Designing an antibody Fv against a DUF3775 domain-containing protein

The target is a DUF3775 domain-containing protein from Robiginitomaculum sp.: MVNMEISPDLVNAIIEHAHAFDVKEAETDPDSGSNPTDDGDLDVLQDTPGDLTGADLRAVIEALNVDQAAELVALMWIGRGEYDGQEWAHAVKRARERATGPTSRYLMGVPMLGDYLQDGLQAVLDAGVRDDA

The starting antibody Fv is: VH: EVQLQESGPSLVKPSQTLSLTCSVTGDSITNASWSWIRKFPGNKLEYMGYIDFDEFTEYHPSLKSRISITRDTSKNQYYLQLNSVTTEDTATYYCARRTGRYWGQGTSVTVSS VL: DIVLTQSPATLSVTPGDSVSLSCRASQSISNLLHWYQQKSHESPRLLIKYANQLFSGIPSRFSGSGSGTDFTLSINSVETEDFGMYFCQQTLSDIYTFGGGTKLEIK

The two are predicted to dock like this:
């Protein structure tokens, strides 16, 4: 049984915004010789005031409360393979402990965010199908 | 298939710095978190620390003052640096994917005068 | 610091025997306990994840049980290839710890 403060419907909405943002980022740098490392290009992420896909994604993430924001980070980590879906509670705890800046800035710097969130949600839900009984 | 291989010196003098390289093939090191583990004579395993795909590092408290784990994504390698070694650092050193699925073969390091 | 205590230190058996290896944690670690086998001159090999989940490719004669502080690795009908060292590992903390190991040896 998995306890999530963030609803799967809200996560799916965020995934849709993240996929749209990922496509925009691919179009601006579609043939990058280096996939941005986890930290190398995060400091140079550009968030222009007129960018509706980025502003939409940012607004949705920034509307999350502290618990939901930590859960969203944990979903991304699970989707990226840092934690297994069965480690949900631990991943969430670590996301809260390691939070040092805005979740939107961190997540919007992650390449393939939409795919990771989708994979993470599926992994957590698949682990939750297995009852503790 | 993911493969890991440790390389570095087999003999280091006390007070020097131990430097090891883990070469990873079959996947990008940016796709995972990576660990260093060592096995002492007498079969005791110690988890030394890890580097994640954001380059965040966390180290065993007893090593914090003298350990460093770094990576070079262009070479698909990550590294262990252990400063001020003593004979107590004599061990077999393993690199591993943090999930425990993939391990290197291990490299034996002796710290001796 | 989470300490894992494995017992017995050495277990001598004849192939075909069934055995159980114990791992006890100094505090509750839920199901975040994993089992590894290490044969002479080899790297550790993951056997069981999350106390009781058989890892891919591991023979079904291996099983795990337990939760909280007391965990057991069972080998039903030991085969000659099973002799070696067995370690438990906790992942509740992000700096993992290992038990001291149990040596499974031929009687």
């Amino acid at each position: 049984m998995v306890n999530m403060e963030i609803s799967p419907d809200l996560v799916n909405a965020i995934i849709e915004h993240a996929h749209a943002f990922d496509v925009k980022e691919a179009e601006t740098d579609p043939d990058s010789g280096s996939n941005p490392t986890d930290d190398g290009d995060l400091d140079v992420l550009q968030d222009t005031p007129g960018d509706l896909t980025g502003a939409d994604l940012r607004a949705v993430i920034e509307a999350l409360n502290v618990d939901q924001a930590a859960e969203l980070v944990a979903l991304m980590w699970i989707g990226r393979g840092e934690y297994d879906g069965q480690e949900w509670a631990h991943a969430v705890k670590r996301a809260r402990e390691r939070a040092t800046g805005p979740t939107s800035r961190y997540l919007m710097g992650v390449p393939m965010l939409g795919d990771y969130l989708q994979d993470g949600l599926q992994a957590v839900l698949d682990a939750g199908v297995r009852d503790d009984a | 298939e993911v493969q890991l291989q440790e390389s570095g010196p087999s003999l280091v003098k006390p007070s020097q710095t131990l430097s090891l390289t883990c070469s990873v093939t079959g996947d990008s090191i940016t796709n995972a978190s990576w660990s260093w583990i060592r096995k002492f004579p007498g079969n005791k395993l110690e988890y030394m620390g890890y580097i994640d795909f954001d380059e965040f590092t966390e180290y065993h408290p007893s090593l914090k003052s003298r350990i460093s784990i770094t990576r070079d994504t262009s070479k698909n390698q990550y590294y262990l640096q252990l400063n001020s070694v003593t004979t107590e650092d004599t061990a077999t050193y393993y690199c591993a994917r943090r999930t425990g699925r993939y391990w290197g073969q291990g490299t034996s390091v002796t710290v001796s005068s | 610091d989470i300490v894992l205590t494995q017992s017995p230190a050495t277990l001598s058996v004849t192939p075909g025997d069934s055995v159980s290896l114990s791992c006890r944690a100094s505090q509750s670690i839920s199901n975040l306990l994993h089992w590894y086998q290490q044969k002479s001159h080899e790297s550790p090999r993951l056997l069981i994840k999350y106390a009781n989940q058989l890892f891919s490719g591991i023979p079904s004669r291996f099983s795990g049980s337990g939760s909280g502080t007391d965990f057991t690795l069972s080998i039903n009908s030991v085969e000659t290839e099973d002799f070696g060292m067995y370690f438990c590992q906790q992942t509740l903390s992000d700096i993992y710890t290992f038990g001291g190991g149990t040596k499974l040896e031929i009687k």

The site comprises target helix residues W77, R80, H90, R94, R98, Y106, R130 and D131, and loop residues G81, E82, Y83, D84, Q86 and E87. Binder residues carry H: or L: for the heavy or light chain, target residues have no prefix, and numbering is sequential along each chain. Every structure and binding effect here is computed, and none is measured.

At the start, H:D52, H:D54 and H:E58 in CDR-H2 form salt bridges with target R98, R80 and R94, respectively. H:S33 hydrogen-bonds to E82, while the light chain meets the stretch from Y83 to R94.

What happens with H:D54E + H:E55K, two neighboring changes in CDR-H2? Predicted binding is much weaker, and the starting design remains the current lead. H:D54 pairs with R80 and hydrogen-bonds to Y106, while H:E55 has no lasting contact. The variant cannot be placed reliably on the target. The longer acid may fit badly, or the lysine may be unwelcome near the target's arginines, but the two effects cannot be separated.

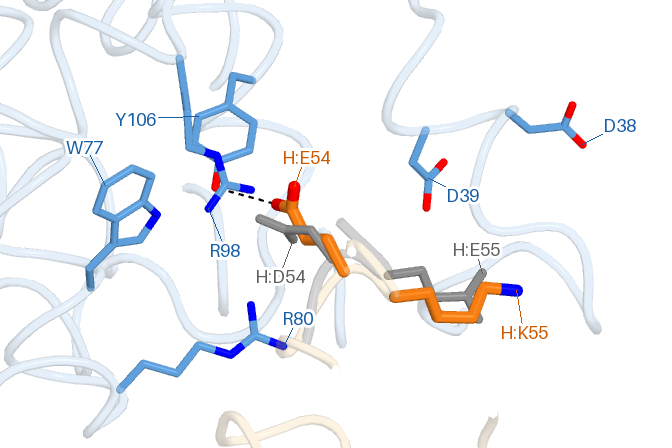
H:D54E + H:E55K, with old side chains gray, new ones orange, and target D38, D39, W77, R80, R98 and Y106 blue. Each close-up shows one of several predicted models, with close polar atoms joined by dashes; only those that persist from model to model count as bonds in the text.

How does L:S93N, a hydroxyl exchanged for an amide in CDR-L3, fare? It is expected to enhance affinity and joins the current lead. The serine makes no consistent contact, and the asparagine only grazes H90, so the contacts do little to explain the gain.

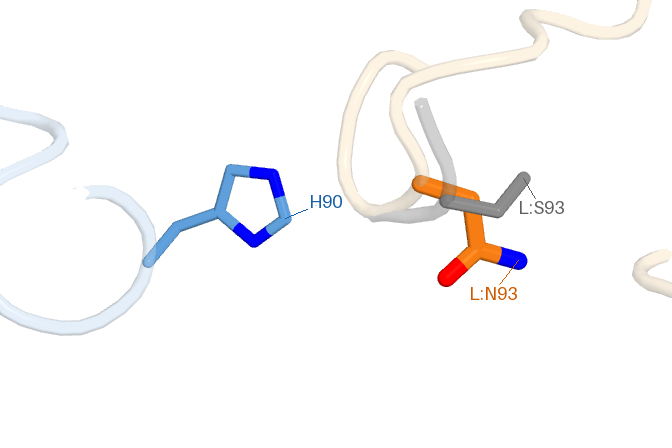
L:S93N beside target H90.

What does H:F53L do in CDR-H2? It gives a poorer predicted binder and is set aside. Both phenylalanine and leucine lie against R80 and E82. Since the partners stay the same, the flat ring may simply cover these long side chains better than a branched leucine does.

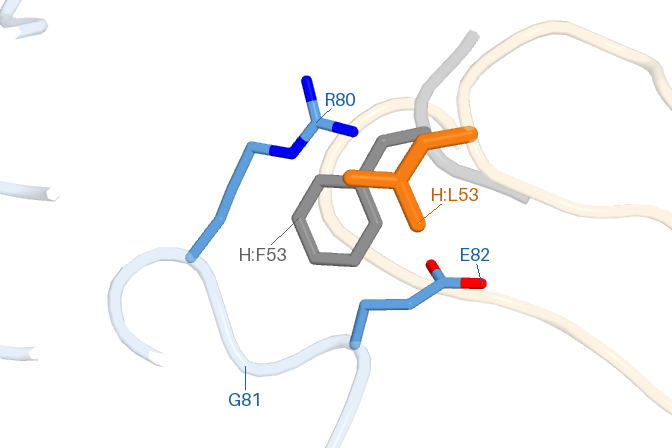
H:F53L with target R80, G81 and E82.

What about adding a positive charge to CDR-H3 with H:T99K? Predicted binding is stronger, and this variant becomes the current lead. Threonine has no stable partner, whereas lysine rests against E82 and forms a salt bridge with E87. L:Y50 also gains a hydrogen bond to D84. A long, positive side chain plausibly suits this acidic loop in both reach and charge.

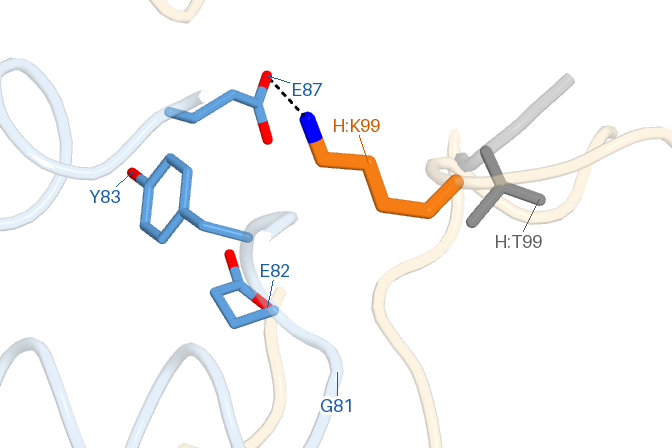
H:T99K with target G81, E82, Y83 and E87.

Does a larger ring in CDR-H2, H:F56W, make a difference? The change is expected to reduce affinity, so phenylalanine stays. Either ring lies against target R98, but tryptophan finds no new partner, and L:D94 loses its packing against Y83. The added bulk may shift the fit elsewhere in the interface.

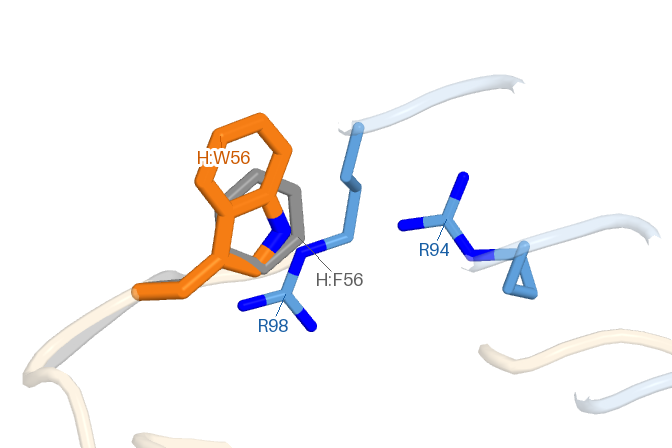
H:F56W near target R94 and R98.

What follows from H:R98Y + L:Q53N, in CDR-H3 and CDR-L2? This variant is expected to be a much weaker binder and is dropped. The binder's H:R98 forms a salt bridge with E82, while tyrosine merely brushes E82 and Y83. The shorter amide at L:53 keeps the hydrogen bond to Q86. Elsewhere, L:Y50 gains a hydrogen bond to E87, but H:F53 loses contact with G81 and H:D54 loses its bridge to R80. Removing a positive charge beside the acidic loop is the likelier cause, though neither change is tested alone.

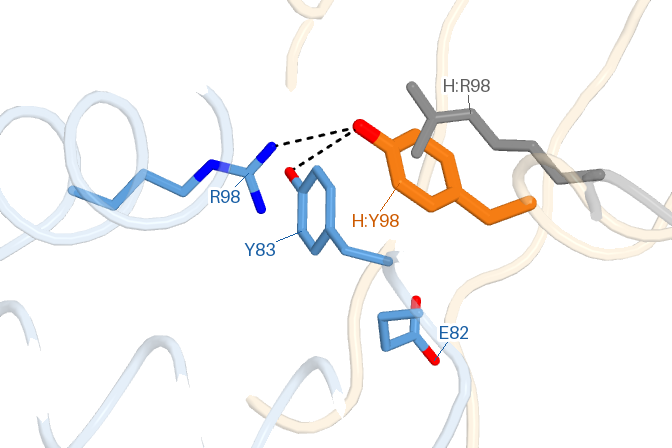
H:R98Y with target E82, Y83 and R98.

How do two small hydroxyl side chains, L:Q53T + L:D94S, compare? Predicted binding is far weaker, and the current lead stands. In that lead, L:Q53 hydrogen-bonds to Q86, while L:D94 hydrogen-bonds to Y83 and H90, forms a salt bridge with R94, and lies against all three. No dependable bound arrangement emerges for the variant. Losing the aspartate's network could account for that, although the threonine may contribute.

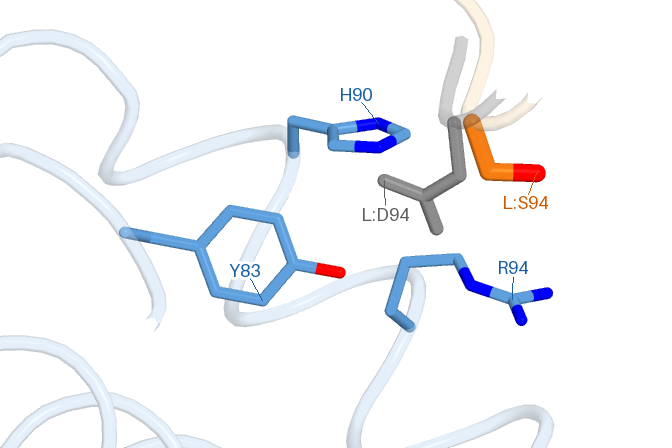
L:D94S, overlaid on the earlier design's pose, with target Y83, H90 and R94.

What if the CDR-H3 lysine becomes a neutral amide, H:K99N? This is expected to reduce affinity sharply, so lysine is kept. Asparagine holds neither E82 nor E87. The bond from L:Y50 to D84 goes too, as does the packing of L:D94 against Y83. With threonine and asparagine both trailing lysine, polarity alone seems insufficient here.

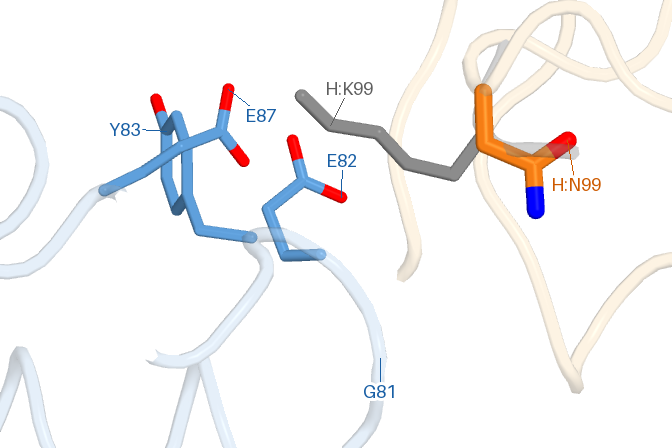
H:K99N with target G81, E82, Y83 and E87.

How does H:F53L behave now that H:K99 is present? It is again a poorer predicted binder and is not adopted. Leucine stays against R80 and E82 and adds a backbone hydrogen bond to E82. However, it gives up the ring's contact with G81, and H:S33 loses its bond to E82. The new bond apparently does not repay those losses.

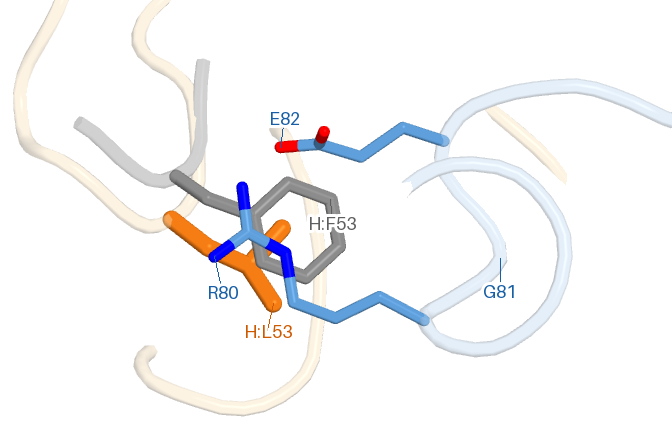
H:F53L beside target R80, G81 and E82.

What comes of H:F53Q + L:L92A, which replaces two large hydrophobic side chains? The variant is expected to be a stronger binder, and both changes enter the current lead. Glutamine no longer lies against G81 but still covers R80 and E82. It also hydrogen-bonds to the backbone of R80 and makes both side-chain and backbone hydrogen bonds with E82. In CDR-L3, the backbone bond from L:L92 to H90 gives way to a faint alanine contact. Glutamine's polar network is an attractive explanation, but the gain belongs to the pair.

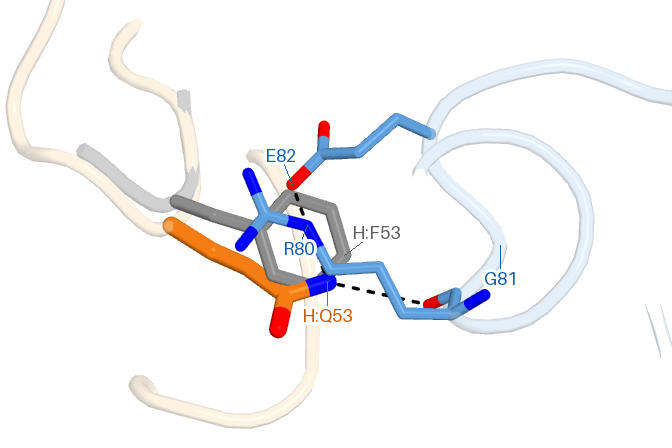
H:F53Q with target R80, G81 and E82.

What is the effect of more aromatic surface on both chains, H:F56W + L:N31F? Predicted binding is much weaker, and neither change is kept. Tryptophan lies against target R98 as phenylalanine does, and L:D94 again loses its packing against Y83. In CDR-L1, an asparagine that skims Q86 and D131 becomes a ring resting on Q86. This variant alone cannot tell us how the cost is shared.

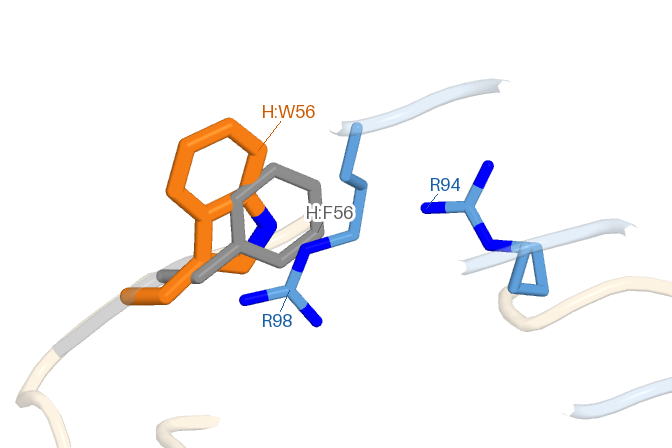
H:F56W with target R94 and R98.

And what does L:N31F do by itself? It is expected to reduce affinity, though less than the pair does, and asparagine stays. The ring again trades light contacts with Q86 and D131 for packing against Q86, and L:Y50 loses its hydrogen bond to D84. A bulky hydrophobe seems ill suited to this polar patch, and the comparison suggests that H:F56W adds a cost of its own.

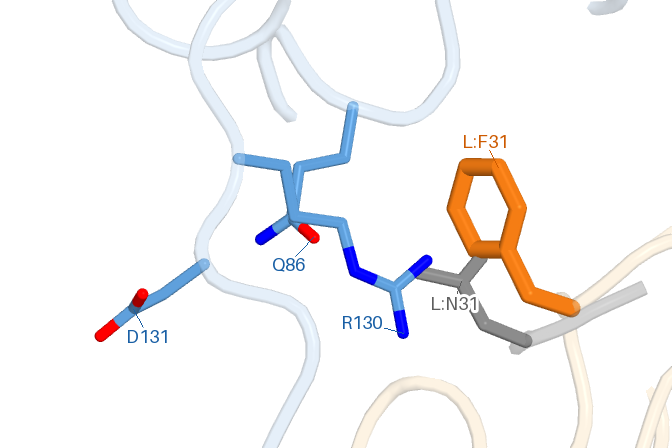
L:N31F with target Q86, R130 and D131.

What happens when H:S33G removes a small side chain from CDR-H1? The result is a far poorer predicted binder, so serine remains. Its hydrogen bond to E82 dwindles to a marginal contact, and L:Y50 no longer lies against E87. New hydrogen bonds from H:Y50 to target R98 and from L:N31 to Q86 do not compensate. The hydroxyl probably helps hold E82, and glycine may also loosen the binder's loop.

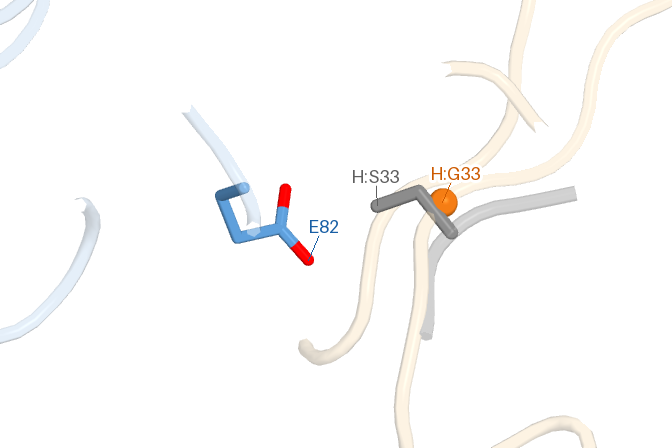
H:S33G beside target E82.

Where does H:Q53D + L:T91S take the design? It is expected to reduce affinity greatly, and the current lead is unchanged. Aspartate forms a salt bridge with R80 and a hydrogen bond to Y106, but its neighbor H:D54 loses those same interactions and pairs with target R98. Glutamine's bonds to E82 and the R80 backbone vanish, as does the bond from L:Y50 to D84. In CDR-L3, serine turns threonine's faint contact with E87 into a hydrogen bond, while H:S33 gains a backbone bond to E82 and H:K99 meets Y83. The new acid may displace its neighbor and sit poorly beside E82, though the paired change leaves that uncertain.

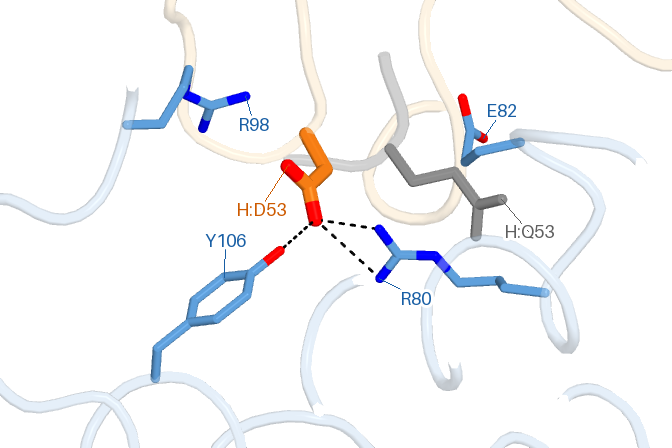
H:Q53D with target R80, E82, R98 and Y106.

How does H:Y50I, from aromatic to branched in CDR-H2, turn out? Predicted binding is much weaker, and tyrosine is retained. Tyrosine only grazes R94 and isoleucine has no persistent contact, so direct interactions explain little. Around them, H:S33 loses its bond to E82, H:K99 its packing against E82, and L:D94 its bond to Y83. Meanwhile H:R98 gains bonds to the backbones of G81 and E82 and a salt bridge with D84. This rearrangement suggests that the tyrosine supports the shape of the binding surface.

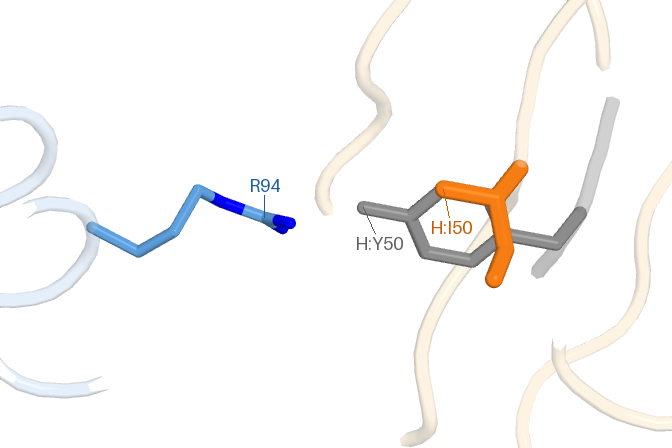
H:Y50I near target R94.

The best design overall carries H:F53Q + H:T99K + L:L92A + L:S93N. It is expected to be a much stronger binder than the start, and its interface is modelled with confidence.

Its sequence is: VH: EVQLQESGPSLVKPSQTLSLTCSVTGDSITNASWSWIRKFPGNKLEYMGYIDQDEFTEYHPSLKSRISITRDTSKNQYYLQLNSVTTEDTATYYCARRKGRYWGQGTSVTVSS VL: DIVLTQSPATLSVTPGDSVSLSCRASQSISNLLHWYQQKSHESPRLLIKYANQLFSGIPSRFSGSGSGTDFTLSINSVETEDFGMYFCQQTANDIYTFGGGTKLEIK

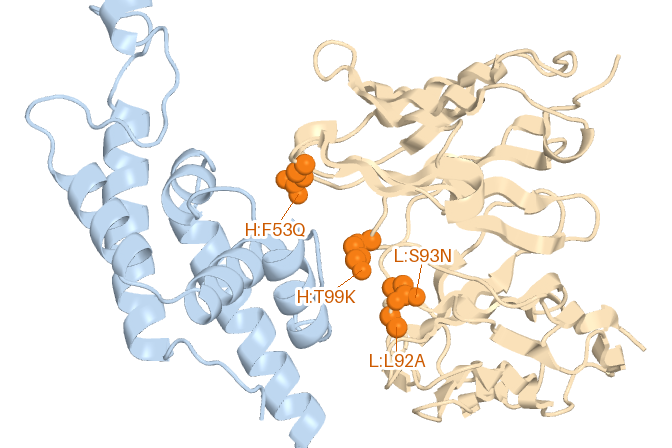
The final complex, with the target pale blue, the binder pale orange, and side chains that differ from the start as orange spheres.

What, then, does this target want from a binder? The predictions favor matching its two kinds of charge. Acids at H:52, H:54, H:58 and L:94 meet the target's arginines, with L:D94 also holding Y83 and H90. The acidic loop calls for long, positive side chains: lysine at H:99 and probably arginine at H:98. Around E82, the favored hydrogen-bond partners are serine at H:33 and glutamine at H:53, the latter seen only alongside L:A92. H:F56 covers target R98, L:Y50 and L:Q53 engage the stretch from D84 to E87, and asparagine is preferred to serine at L:93.

The predictions argue against extra bulk at H:56 or L:31, leucine at H:53, and a short neutral residue at H:99. With less certainty, because the changes come in pairs, they also disfavor aspartate at H:53 and replacing H:D54 or L:D94. They favor keeping H:Y50 as well, a reminder that a residue with little direct contact can still matter to the interface.